The target is a response regulator CheY-like domain-containing protein from Rhizobium: MKSLNPVAGKTILIIGESGFLSNEAKRALIRRQASIAGPVVVSSAMERLSEGLEFEAVIIDIRISDQAMLWLNDWLETRRIPFVFAHHQQSQAPPGGFVLSGRSSDIDAVAAALFGPDASYYH

The starting binder is a nanobody: EVQLVESGGGVVQPGGSLRLSCAASGFTFSDYDMRWYRQAAGIERELIASIRPSGSTEYVDSVKGRFTISRDNSENTMYLQMNSLRAEDTGLYYCASHVEDPRLLPGLRLYWGQGTLVTVSS

The predicted pose of the binder on its target:
Amino acid sequence: MKSLNPVAGKTILIIGESGFLSNEAKRALIRRQASIAGPVVVSSAMERLSEGLEFEAVIIDIRISDQAMLWLNDWLETRRIPFVFAHHQQSQAPPGGFVLSGRSSDIDAVAAALFGPDASYYH
Amino acid sequence: EVQLVESGGGVVQPGGSLRLSCAASGFTFSDYDMRWYRQAAGIERELIASIRPSGSTEYVDSVKGRFTISRDNSENTMYLQMNSLRAEDTGLYYCASHVEDPRLLPGLRLYWGQGTLVTVSS
């Protein structure tokens, strides 16, 4: 069993439509010692991001508009903030996709994409 | 301001008992899950027990049957009764809770106490 928990002590911002962060997914992040900012809809997030919110990574609902995706991608990449686009909890994830769910395999995949041991560990 | 303050740590012989307390303030204690973590030297903090507002509890296997988490909502205090203590139980014991924080849009911020030291030695 791995002892590394890459989300521990991190604040993760959740951007998405109603129901994107299920109770099961919320509990999975809590068990991994993450703080959670949001969930908020994309319009509120875009408004508040300029105010200097504290967070280390973002999980973004893939259902948001293409315009919002482009804006968020640019804003976050410019600031070197890790992020993923994720699907609402589904019984099956598409190949290569992320799912924000209560299942350990889904949450572990998200955590690795955000904070992967090789990127965080080296510093 | 959310505050969590642990107490009750000390030195005890193997097979002995200790009772830890976590005094909480700055939030509506009865609405939130409360958790005990421990940290041995050179190891990441590990969750060992949790208790929900309903009183339902969860434990990791290594402490089941030896440790009992409880809460007194009228005193805003969580407890950990530790029996049959072993050398491997030595470490810092922290209480924690995720509490609503409007500054997180709103969201749940993880709060910790300062820790209380438990040493099990012969």

The site centres on the target's Ser35–Ala37 strand, flanked by loop residues Gln33, Ala34 and Gly38. Nearby lie helix residues Ile30, Arg31 and Arg48, and a loop carrying Leu53 and Glu54. Numbering is sequential along each chain, following no antibody scheme.

All structures and binding effects here are computed, and only experiments could confirm them. Each candidate modifies the template, the best design so far.

## Candidate 1

Problem: In the binder's CDR3 loop, Leu105 rests against target Val40, Arg48 and Leu53. Does Leu105Ala make binding stronger or weaker?

Solution: Stronger, by prediction, and this becomes the template. Alanine only grazes target Gly38, Val40 and Arg48, so leucine's packing appears dispensable.

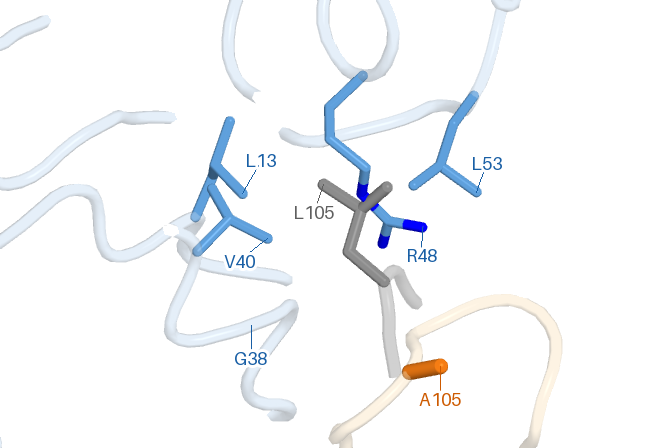
Leu105Ala (old side chain gray, new orange) with target Val40, Arg48 and Leu53 (blue). These views use one predicted model apiece and draw its polar contacts as dashes; the description keeps to bonds found in a majority of the models.

## Candidate 2

Problem: CDR3 Leu110 lies against target Gln33, and its backbone hydrogen-bonds to Ser35. What is the outcome of Leu110Arg?

Solution: A large predicted reduction, with no reliable bound arrangement. Charged arginine may be a poor substitute for leucine's nonpolar packing.

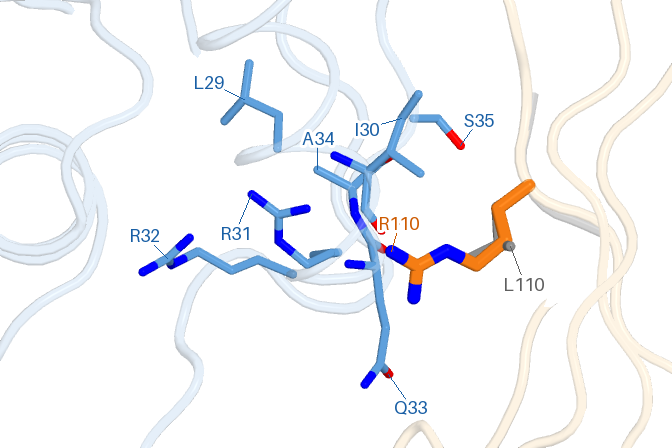
Leu110Arg overlaid on the template, with target Gln33 and Ser35.

## Candidate 3

Problem: CDR3 Gly107 brushes target Ile36 and Gly38. Does Gly107Asn cost any binding?

Solution: Yes, much predicted binding is lost, and the binder's placement becomes uncertain. The loop may need glycine's small size or backbone freedom.

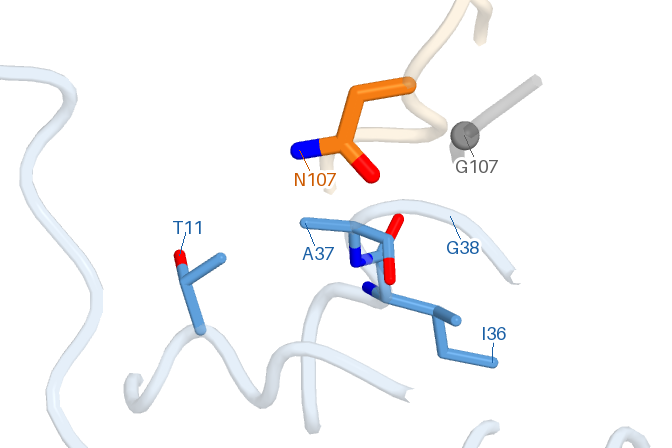
Gly107Asn overlaid on the template, with target Ile36 and Gly38.

## Candidate 4

Problem: In CDR3, Arg103 and Ala105 skim target Arg48, while Leu104 contacts Ala37 and shares a backbone hydrogen bond with Gly38. Are Arg103Asn, Leu104Tyr and Ala105Lys together a gain or a loss?

Solution: A large computed loss. No dependable complex emerges, and the blame cannot be assigned to one mutation.

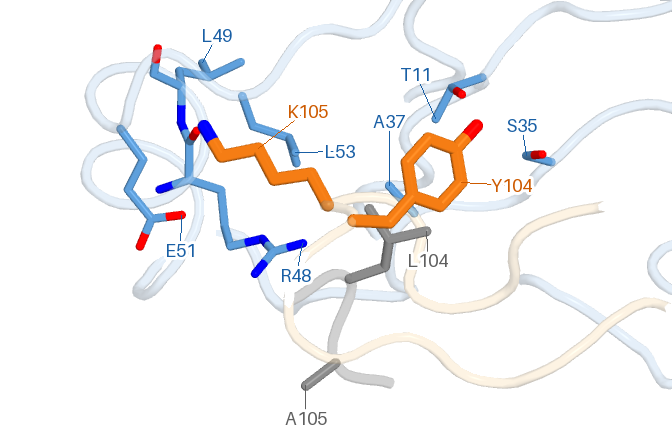
Leu104Tyr and Ala105Lys overlaid on the template, with target Ala37 and Arg48.

## Candidate 5

Problem: CDR3 His98 touches target Ile30 and hydrogen-bonds to Ala34's backbone. Binder Leu108 pairs backbones with target Ile36, and Leu110 meets Gln33 and Ser35. Is binding stronger or weaker with His98Glu, Leu108Gly and Leu110Asp?

Solution: Far weaker in the model, with contacts unresolved. Added negative charge, lost packing and a looser backbone could each contribute.

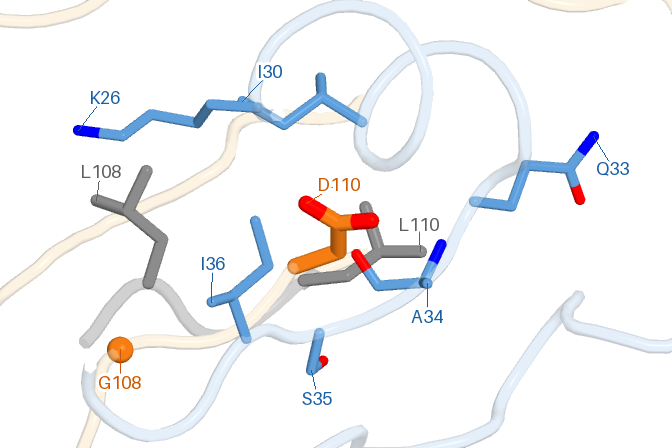
Leu108Gly and Leu110Asp overlaid on the template, with target Gln33 and Ile36.

## Candidate 6

Problem: Binder Ala105 lightly touches target Gly38, Val40 and Arg48. What does Ala105Val do to binding?

Solution: Predicted binding drops sharply, leaving no trustworthy pose. Since the larger leucine is tolerated, valine's branching next to the backbone is a likelier cause than size.

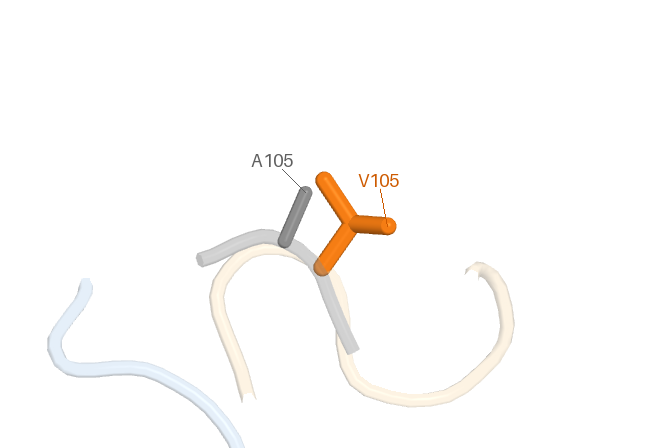
Ala105Val, with no target residue near enough to draw.

## Candidate 7

Problem: Binder His98 contacts target Ile30 and Ala34, Arg103 grazes Arg48 and Leu53, and Pro106 pairs backbones with Gly38. Is there a cost to combining His98Trp, Arg103Asp and Pro106Asn?

Solution: Yes, a heavy predicted one, with no settled placement. Tryptophan's bulk, the charge reversal or the loss of proline's rigidity might be responsible.

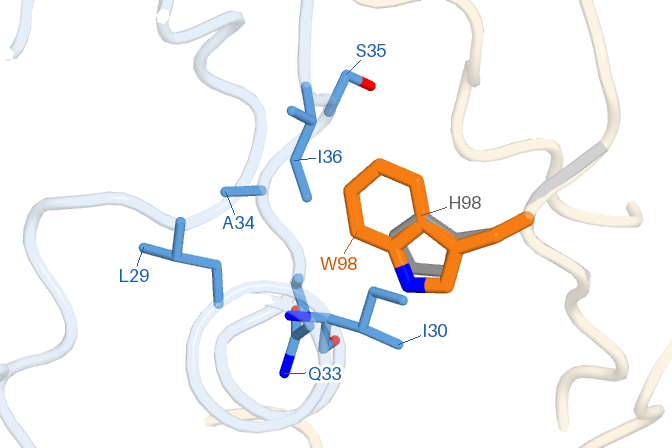
His98Trp overlaid on the template, with target Ile30 and Ala34.

## Candidate 8

Problem: Binder His98 sits against target Ile30 and bonds to Ala34's backbone. Would His98Asn alone be a gain or a loss?

Solution: A large predicted loss, without a reliable pose. Asparagine can hydrogen-bond too, but this template may depend on histidine's particular fit.

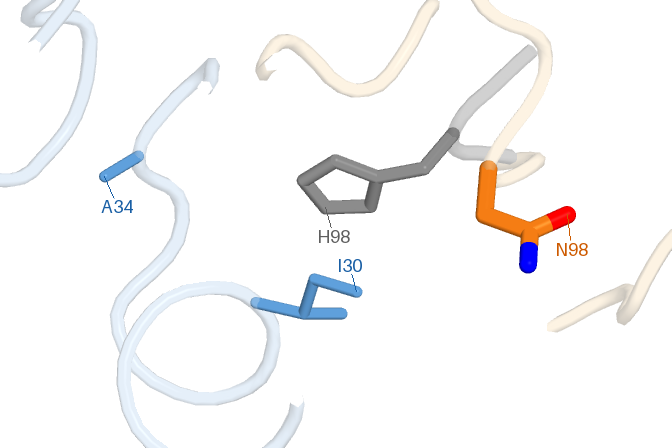
His98Asn overlaid on the template, with target Ile30 and Ala34.

## Candidate 9

Problem: Binder Leu108 shares a backbone hydrogen bond with target Ile36. Does Leu108Trp strengthen or weaken binding?

Solution: It greatly weakens modelled binding, and the contacts become uncertain. The bulky ring may disturb the backbone pairing.

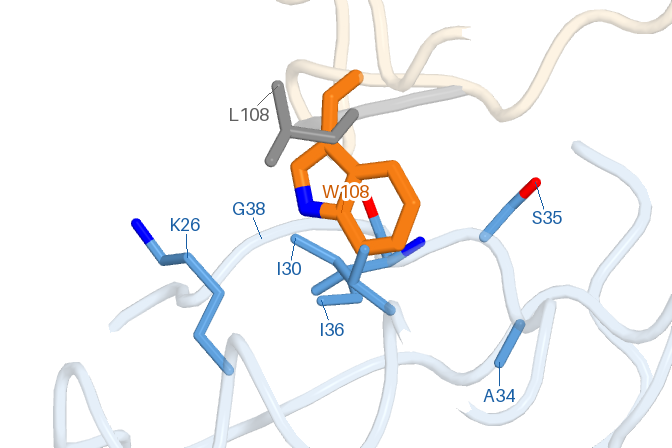
Leu108Trp overlaid on the template, with target Lys26, Ile30 and Ile36.

## Candidate 10

Problem: The template retains His98 against target Ile30 and Ala34. What follows from His98Tyr?

Solution: A large computed reduction, with no convincing complex. The longer tyrosine perhaps cannot reproduce histidine's hydrogen-bond geometry.

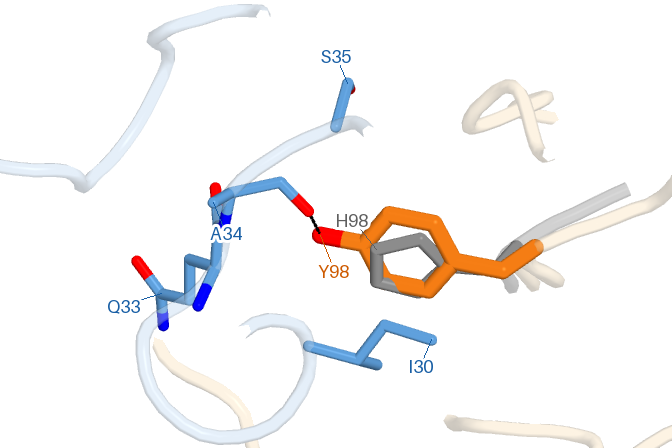
His98Tyr with target Ile30 and Ala34.

## Candidate 11

Problem: Arg52, in the binder's CDR2, makes no lasting target contact. Does Arg52Glu cost anything?

Solution: No, it gains predicted binding and joins the template. Glu52 also lacks a steady partner, so contacts do not explain the gain. Longer-range attraction to the target's arginines is one possibility.

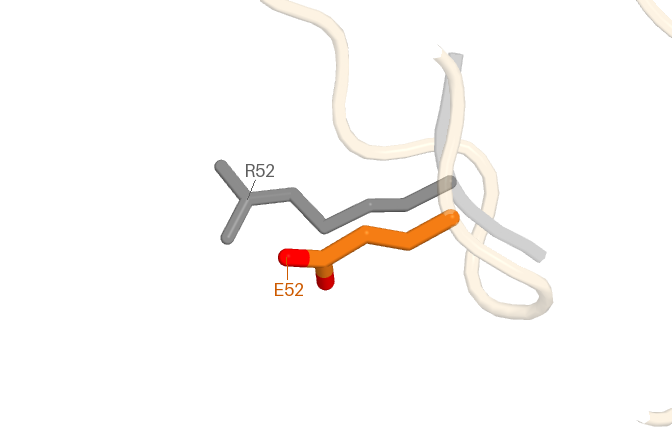
Arg52Glu, with no target residue near enough to draw.

## Candidate 12

Problem: CDR2 Ser50 has no steady partner, binder His98 contacts target Ile30 and Ala34, and binder Ala105 now rests on Arg48 and Leu53. Are Ser50Glu, His98Asn and Ala105Gly together a gain or a loss?

Solution: A predicted gain, and all three enter the template. Glu50 forms a salt bridge with target Arg31, Asn98 keeps histidine's contacts, and Gly105's backbone hydrogen-bonds to target Arg48. Framework Tyr37 and Leu47 also engage Arg31. Binder Arg103 gains a backbone bond with target Glu54, while Pro106 loses its bond with Gly38.

Charge pairing and a resettled loop may both help, but this comparison cannot separate them. His98Asn, unfavorable alone, appears to depend on its companions.

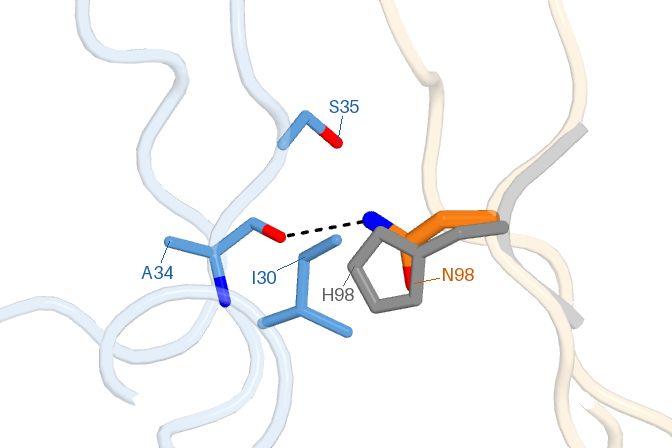
His98Asn with target Ile30, Ala34 and Ser35.

## Candidate 13

Problem: Binder Leu104 now nestles against target Thr11, Ala37 and Glu54, pairing backbones with Gly38. Is binding stronger or weaker with Leu104Asp?

Solution: Much weaker, by prediction, with no dependable placement. Aspartate probably sacrifices nonpolar packing and repels Glu54.

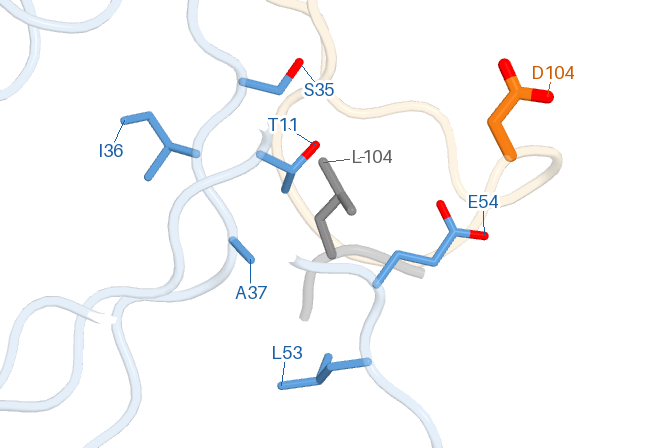
Leu104Asp overlaid on the template, with target Thr11, Ala37 and Glu54.

## Candidate 14

Problem: Binder Gly105 bonds through its backbone to target Arg48. What is the outcome of Gly105Ala?

Solution: A large predicted reduction, and the pose becomes unreliable. This reversal isolates glycine as important in this template. Earlier templates accept alanine, so the resettled loop may require glycine's flexibility.

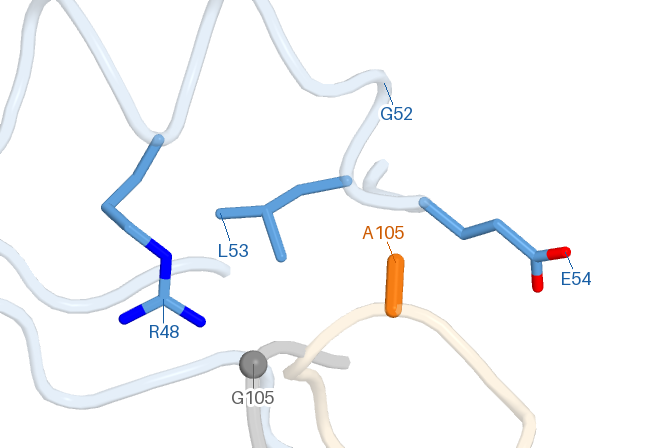
Gly105Ala overlaid on the template, with target Arg48 and Leu53.

## Candidate 15

Problem: Binder Leu108 still pairs backbones with target Ile36. Does Leu108Phe carry a cost?

Solution: Yes, computed binding falls steeply, leaving contacts undetermined. As with tryptophan, an aromatic ring may fit poorly beside the target strand.

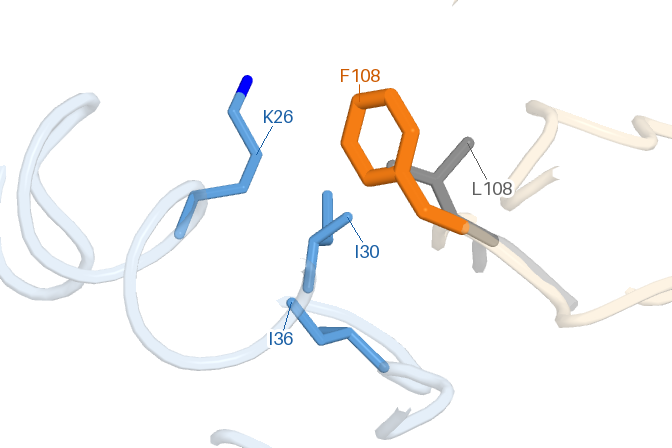
Leu108Phe with target Lys26, Ile30 and Ile36.

## What the target wants

The best design is candidate 12, carrying Ser50Glu, Arg52Glu, His98Asn and Leu105Gly relative to the start. Its predicted binding is far better than the starting binder's, and its interface is confidently modelled.

Its sequence is: EVQLVESGGGVVQPGGSLRLSCAASGFTFSDYDMRWYRQAAGIERELIAEIEPSGSTEYVDSVKGRFTISRDNSENTMYLQMNSLRAEDTGLYYCASNVEDPRLGPGLRLYWGQGTLVTVSS

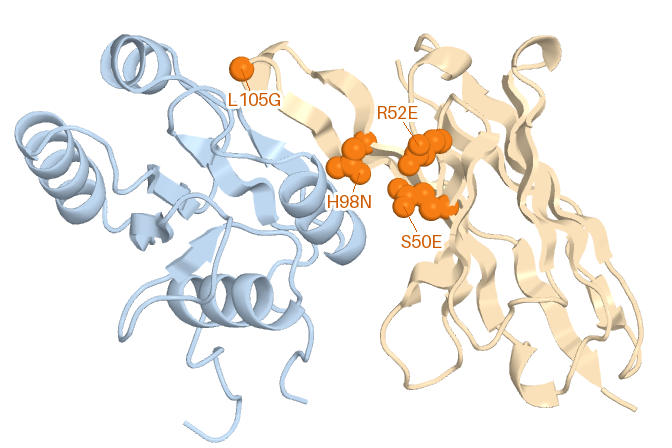
The final complex, with the target pale blue, the binder pale orange and the mutated side chains as orange spheres.

The predictions favor a CDR3 whose backbone bonds along the target strand, through Leu104 to Gly38, Leu108 to Ile36 and Leu110 to Ser35. They favor leucine at all three positions, glycine at 107 and, in the final setting, glycine at 105. Position 98 suits a compact hydrogen-bonding residue: histidine, or asparagine alongside Glu50 and Gly105.

Around this core, binder Glu50 and Glu58 pair with target Arg31, binder Arg109 pairs with target Glu54, and framework Tyr37 and Trp112 lie against target Gln33. Glutamate is preferred to arginine at binder position 52, even without direct contact.

The predictions disfavor aspartate at 104, arginine at 110, aromatic rings at 108, tyrosine at 98, asparagine at 107 and valine at 105.